A tryptophan stands in a loop on the surface of our target, a NIPSNAP family protein from the Terrabacteria group, with a helix to one side and a β-strand to the other. The binder is a nanobody, numbered sequentially along its chain rather than by an antibody scheme.

Target sequence: MVYELRVYRCMPGRKADVLTRFRDHTMGFFRKHGIHVVGFWETAVGELDELTYITRYESWEDREKKWGAFQADPEWHRVREKSHERGWLVEHIRTALLTATDFSPKV

Starting nanobody: QVQLVESGGGVVQPGRSLRLSCAASGSISSIIVMGWYRQAPGKQRELVASIFVGNGYTNYADSVKGRFTISRDNSKNTMYLQMNSLKPEDTAVYYCYAYVILRGGGGWEDERAYWGQGTQVTVSS

Structures and outcomes alike are computed, not measured, with each change's effect inferred from a prediction of the complex.

That tryptophan is target W88, and binder V33, F52, Y97 and Y99 initially surround it. The binder's CDR2 faces the helix bearing target E81, while CDR3 runs along target strand residues E91 to T95. Each mutant is built on, and compared with, the best design so far, called the incumbent.

The F52Y/D110I/A113L mutant is predicted to bind far better than the start and becomes the incumbent. In CDR2, binder Y52 leaves target W88 for H77 and hydrogen-bonds to target E81. In CDR3, L113 brings a larger hydrophobic side chain against target W88, while I110 gives up a hydrogen bond to target H92. The pose shifts, and framework Y37 and L47 gain hydrogen bonds to the backbone of target H84 and E85. No single substitution can take the credit.

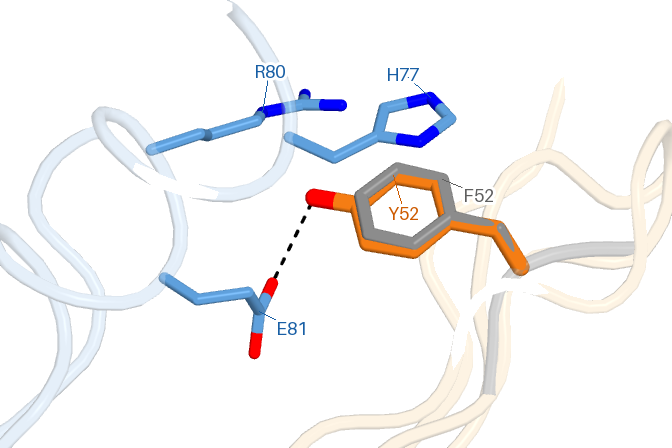
F52Y near target H77, R80 and E81, with the old binder laid onto the new pose, the old side chain gray, the new orange and target residues blue. Throughout, dashed lines are the polar contacts of just the one model drawn; a bond that most other predictions lack is treated as absent in the text.

For V33E/Y99F, the computed result is a gain over the incumbent, and both substitutions are kept. In CDR1, binder E33 still touches target W88 but adds a salt bridge to target R80, which valine cannot make. F99, without the hydroxyl, contacts target I93 as well as W88. Charge pairing and a more hydrophobic ring may both help.

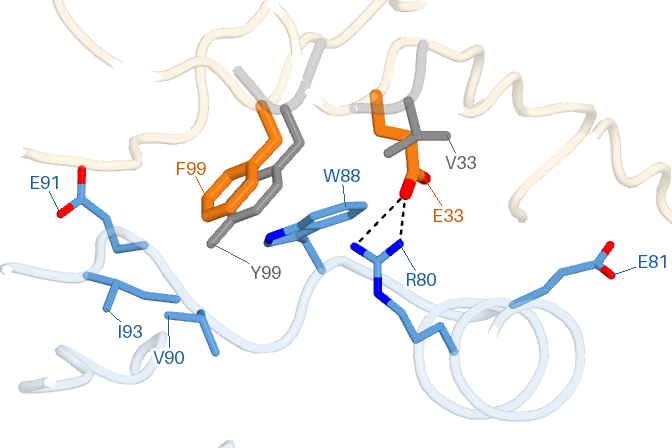
V33E/Y99F among target R80, W88 and I93.

With N55F/N59S/F99L, the predicted grip loosens greatly. Binder F55 cannot make asparagine's hydrogen bond to the backbone of target A72, while S59 stays against target E81. L99 retains target W88 but loses I93, suggesting that leucine fills this space less well than a ring.

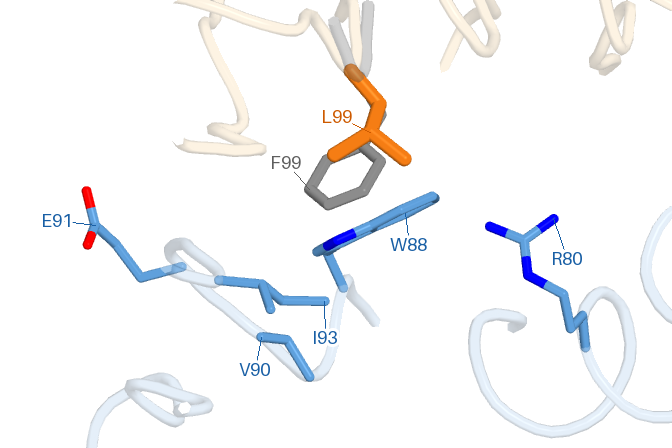
F99L near target W88, V90 and I93.

F99H/E111D is expected to leave the binder far less able to bind. Binder F99 lay against target W88 and I93, and E111 formed a salt bridge with target R6. A more polar ring and a shorter acid could disturb both, but no reliable pose emerges, so the new contacts are unknown.

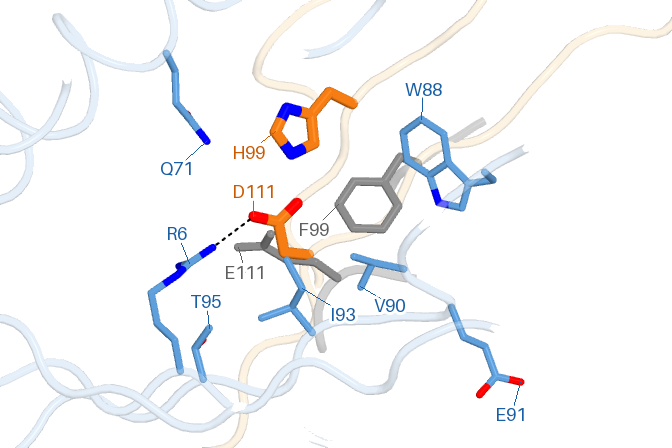
F99H/E111D near target R6, W88 and I93.

Y52F/N59K comes out as a loss in predicted binding. In the incumbent, binder Y52 now hydrogen-bonds to target Q71; phenylalanine remains against target Q71 and H77 but lacks the hydroxyl for that bond. K59 touches target E81, as asparagine did, without forming a salt bridge to compensate.

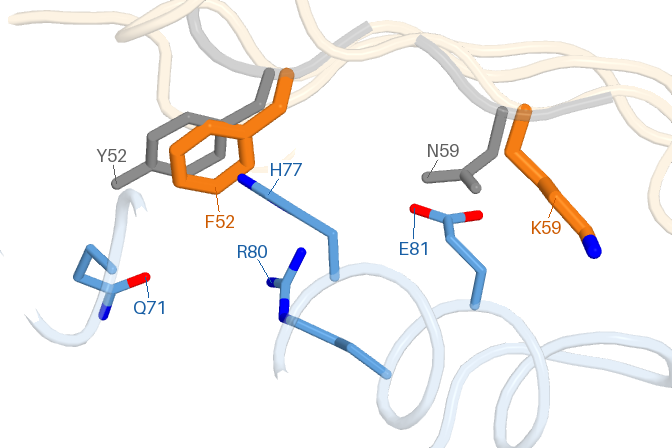
Y52F/N59K beside target Q71, H77 and E81.

S29L/E109I tightens the modelled grip, and this mutant becomes the incumbent. Binder position 29 has no persistent target contact before or after, and position 109 holds target T95 through its backbone either way. The contacts do not explain the gain, although β-branched isoleucine generally suits an extended strand.

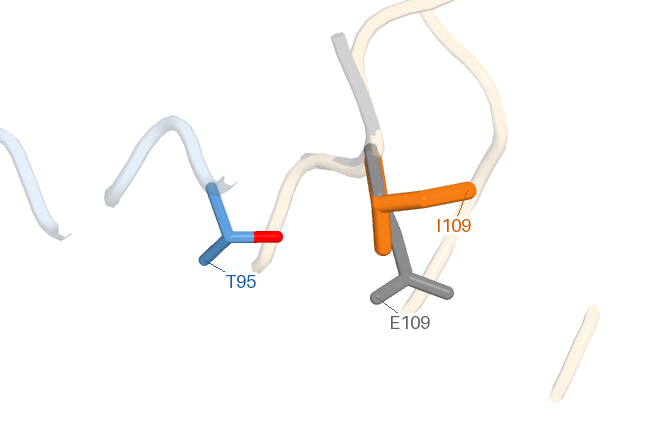
E109I beside target T95.

The Y57N/I109L mutant is predicted to bind less well. Binder Y57 rested on target P74 and H77; the smaller asparagine hydrogen-bonds to H77 but loses the proline, a good partner for aromatic rings. L109 preserves the backbone bonding to target T95, so any cost there is not evident from its contacts.

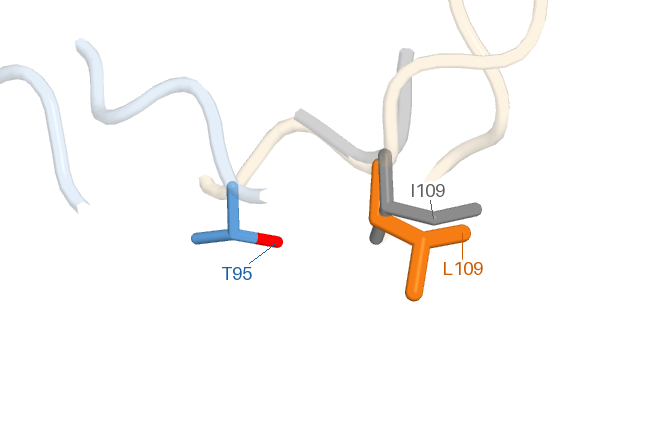
I109L beside target T95.

For Y97I/E111G, the calculation gives a large loss. Binder I97 still touches target W88, though without an aromatic face. G111 keeps the backbone hydrogen bond to target I93 but loses both the packing against it and the salt bridge to target R6. Glycine's flexibility may also unsettle the strand.

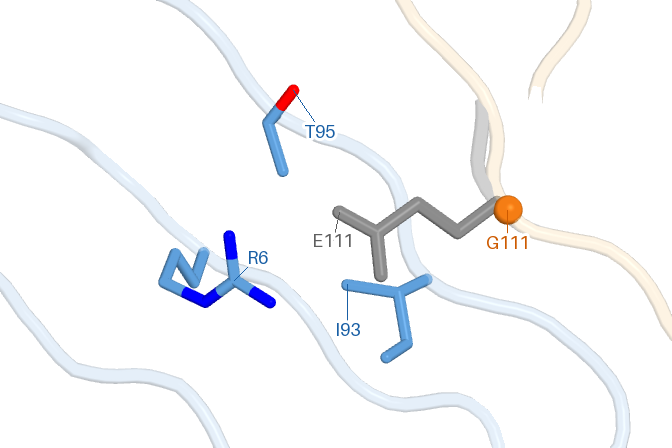
E111G near target R6, I93 and T95.

S50Y/Y57T/L113Y greatly weakens the predicted hold. Binder Y50 trades serine's hydrogen bond to target E81 for contact with H77, and T57 loses steady contact with the target. Y113 still meets target W88 but drops the backbone bond to E91. The pose shifts and the framework bonds to target H84 and E85 disappear, perhaps because the new rings are too bulky.

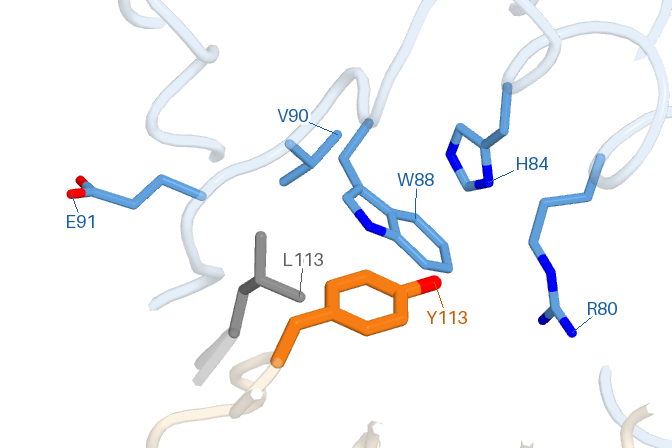
L113Y near target H84, W88 and E91.

I110W/E111V is expected to make a far poorer binder. W110 lies against target H92 and R94, as isoleucine did, so its bulk finds no new partner. Binder V111 retains both packing and backbone bonding with target I93, leaving the lost salt bridge to target R6 as the clearest suspect.

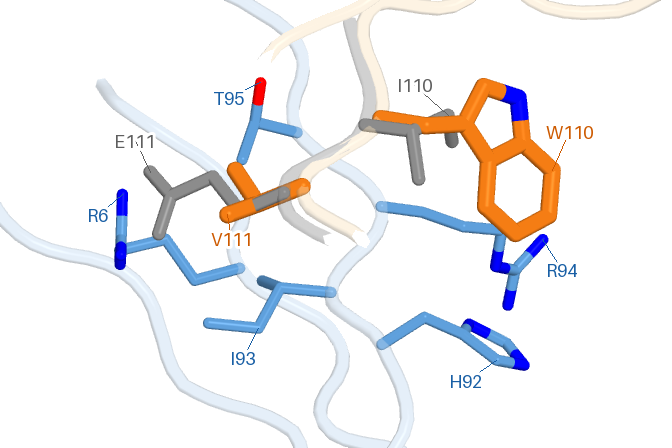
I110W/E111V near target R6, H92, I93 and R94.

With E111D/R112K, computed binding falls below the incumbent's. Both charges are conserved, yet the salt bridges from binder 111 to target R6 and from binder 112 to target E91 vanish, while contacts with target I93 and H92 remain. Reach and shape appear to matter as well as charge: aspartate is shorter than glutamate, and lysine lacks arginine's broad guanidinium group.

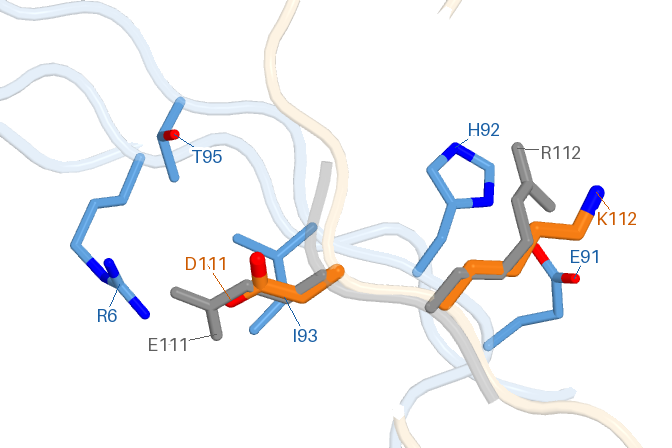
E111D/R112K near target R6, E91 and H92.

L29T/G105P/L113A loosens the modelled grip. Binder positions 29 and 105 make no lasting target contact in either form. A113 still touches target W88 but loses the backbone bond to E91, and binder F99 slips off target I93. Leucine's size may help seat this end of CDR3.

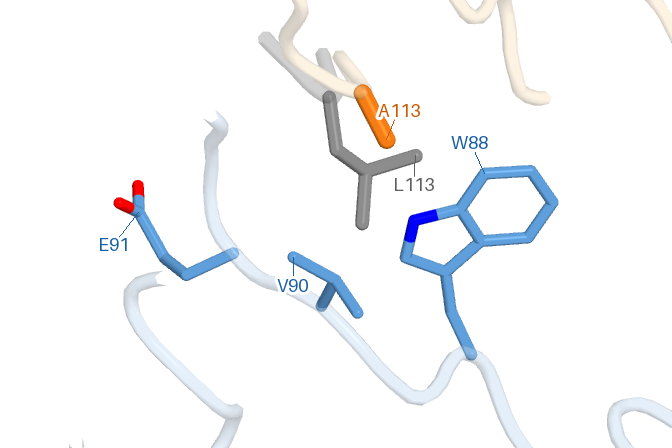
L113A near target W88, V90 and E91.

The Y52F/F99N/E111R mutant is predicted to bind far more weakly. Binder F52 again forfeits the hydrogen bond to target Q71, and small, polar N99 only grazes target R80 and W88. R111 replaces a salt bridge with a positive charge near target R6 and R80, where repulsion is likely.

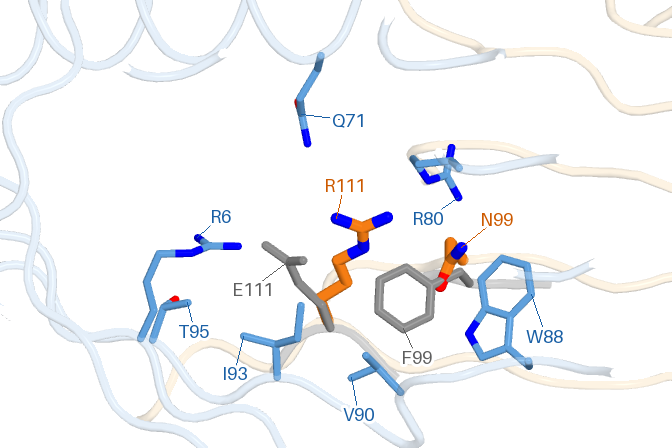
F99N/E111R near target R6, R80, W88 and I93.

For Y52D/L113G, the computed loss is large. Binder D52 hydrogen-bonds to target H77 but no longer reaches Q71. G113, having no side chain, hardly contacts target W88 and also loses the backbone bond to E91. The framework bonds to target H84 and E85 go too, suggesting that the damage spreads beyond the substituted positions.

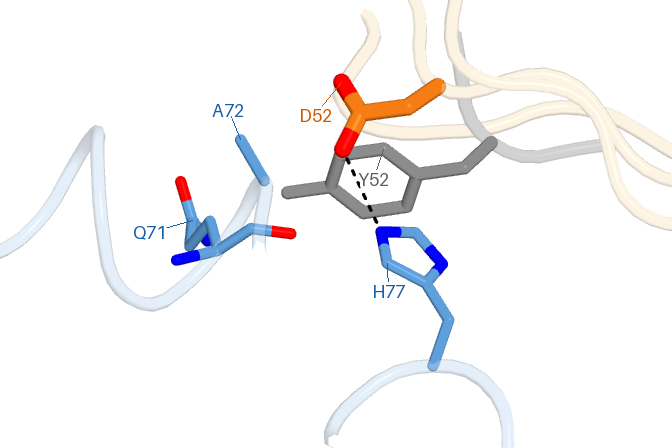
Y52D near target Q71, A72 and H77.

Under Y97S/I110M, the predicted grip slackens sharply. Binder M110 keeps isoleucine's contacts with target H92 and R94, whereas S97 loses touch with target W88, and the framework bonds to target H84 and E85 break. Removing the ring beside the tryptophan is the likelier cause.

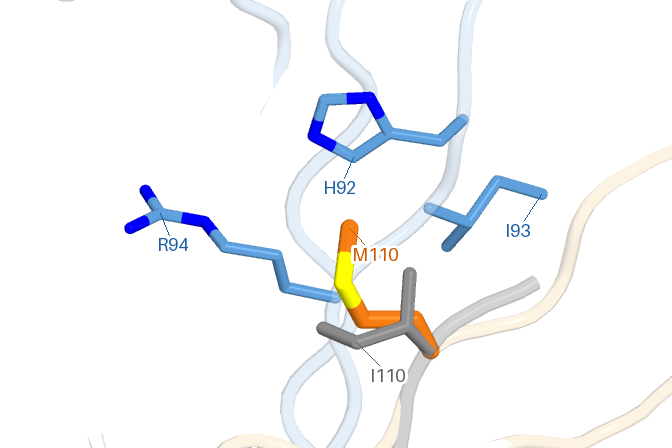
I110M beside target H92, I93 and R94.

I101T/R103S/G105P is expected to leave binding about as it was, and the incumbent stays. None of these CDR3 positions contacts the target steadily, before or after, which plausibly explains their tolerance of changes in polarity, charge and flexibility.

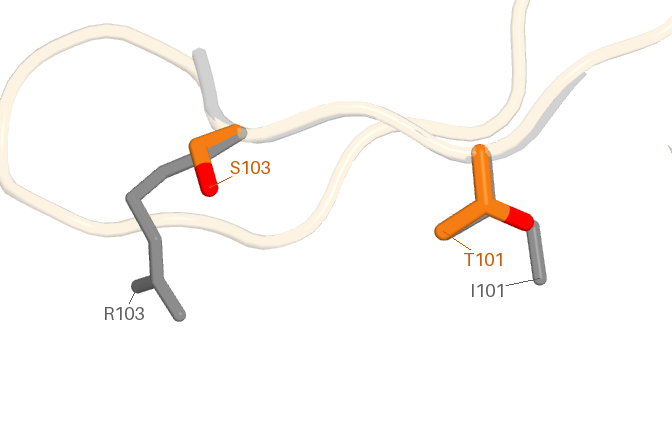
I101T/R103S, with no target residue close enough to be drawn.

E33Q/Y97I gives a loss in modelled binding. Binder Q33 hydrogen-bonds to target R80 and E81, removing the acid's like-charge approach to E81 but also its salt bridge to R80. I97 now only brushes target W88. Either substitution could be responsible.

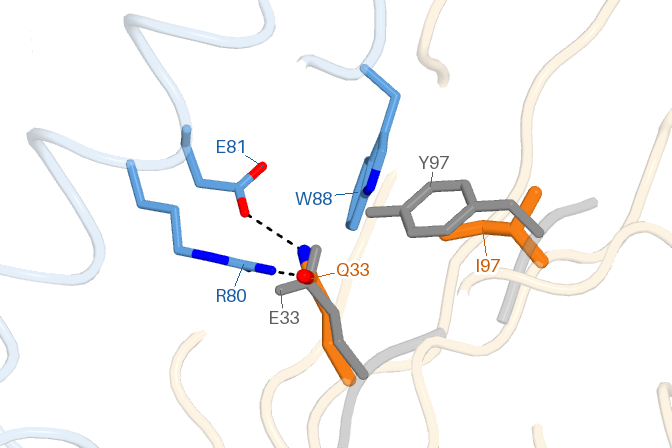
E33Q/Y97I near target R80, E81 and W88.

Y52I/I109P loosens the predicted hold. Binder I52 keeps target H77 but loses both packing and hydrogen bonding with Q71. P109 preserves the backbone bonding to target T95, so the visible cost lies at 52, although proline may also constrain the strand.

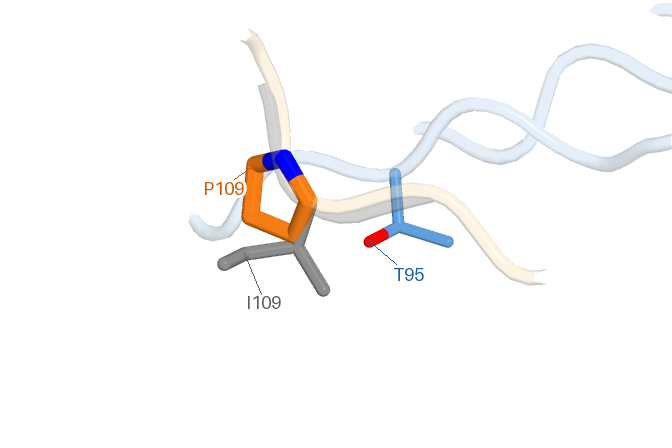
I109P beside target T95.

The best design overall is the incumbent established by S29L/E109I. It carries S29L/V33E/F52Y/Y99F/E109I/D110I/A113L and is predicted to bind far better than the start, with a confidently modelled interface.

Final nanobody: QVQLVESGGGVVQPGRSLRLSCAASGSILSIIEMGWYRQAPGKQRELVASIYVGNGYTNYADSVKGRFTISRDNSKNTMYLQMNSLKPEDTAVYYCYAFVILRGGGGWIIERLYWGQGTQVTVSS

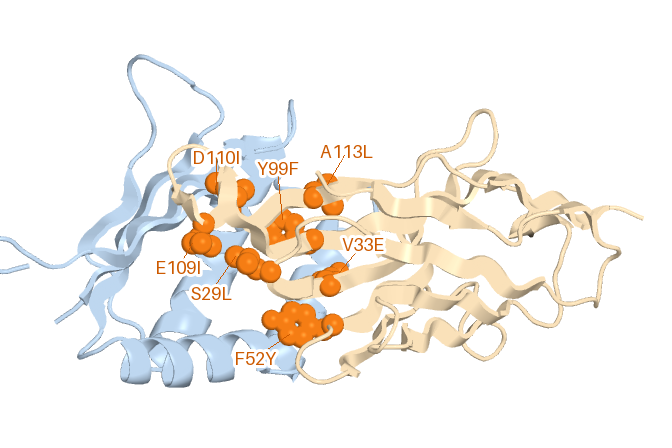
The whole final complex, with the target pale blue, the binder pale orange and side chains that differ from the start as orange spheres.

What does this target want? Since the substitutions come in groups, each preference is an inference. Around target W88, the predictions favor a hydrophobic enclosure: aromatic rings at binder 97 and 99, and leucine at 113. Along the target strand, they favor backbone hydrogen bonds from binder 109, 111 and 113 to target T95, I93 and E91, with isoleucine at 109 and 110 and W108 lying against target R94 to A96.

They also favor charges with enough reach: binder E111 for target R6, binder R112 for target E91, and binder E33 for target R80. On the helix, they favor tyrosine at binder 52, bonded to target Q71, and at 57, against target P74 and H77, while framework Y37 and L47 hold the backbone around target H84 and E85. Binder 101, 103 and 105 appear tolerant.

The predictions disfavor small or polar replacements at binder 97 and 99, shrinking or enlarging 113, dropping the tyrosine at 52, and shortening, neutralizing or reversing the charged side chain at 111.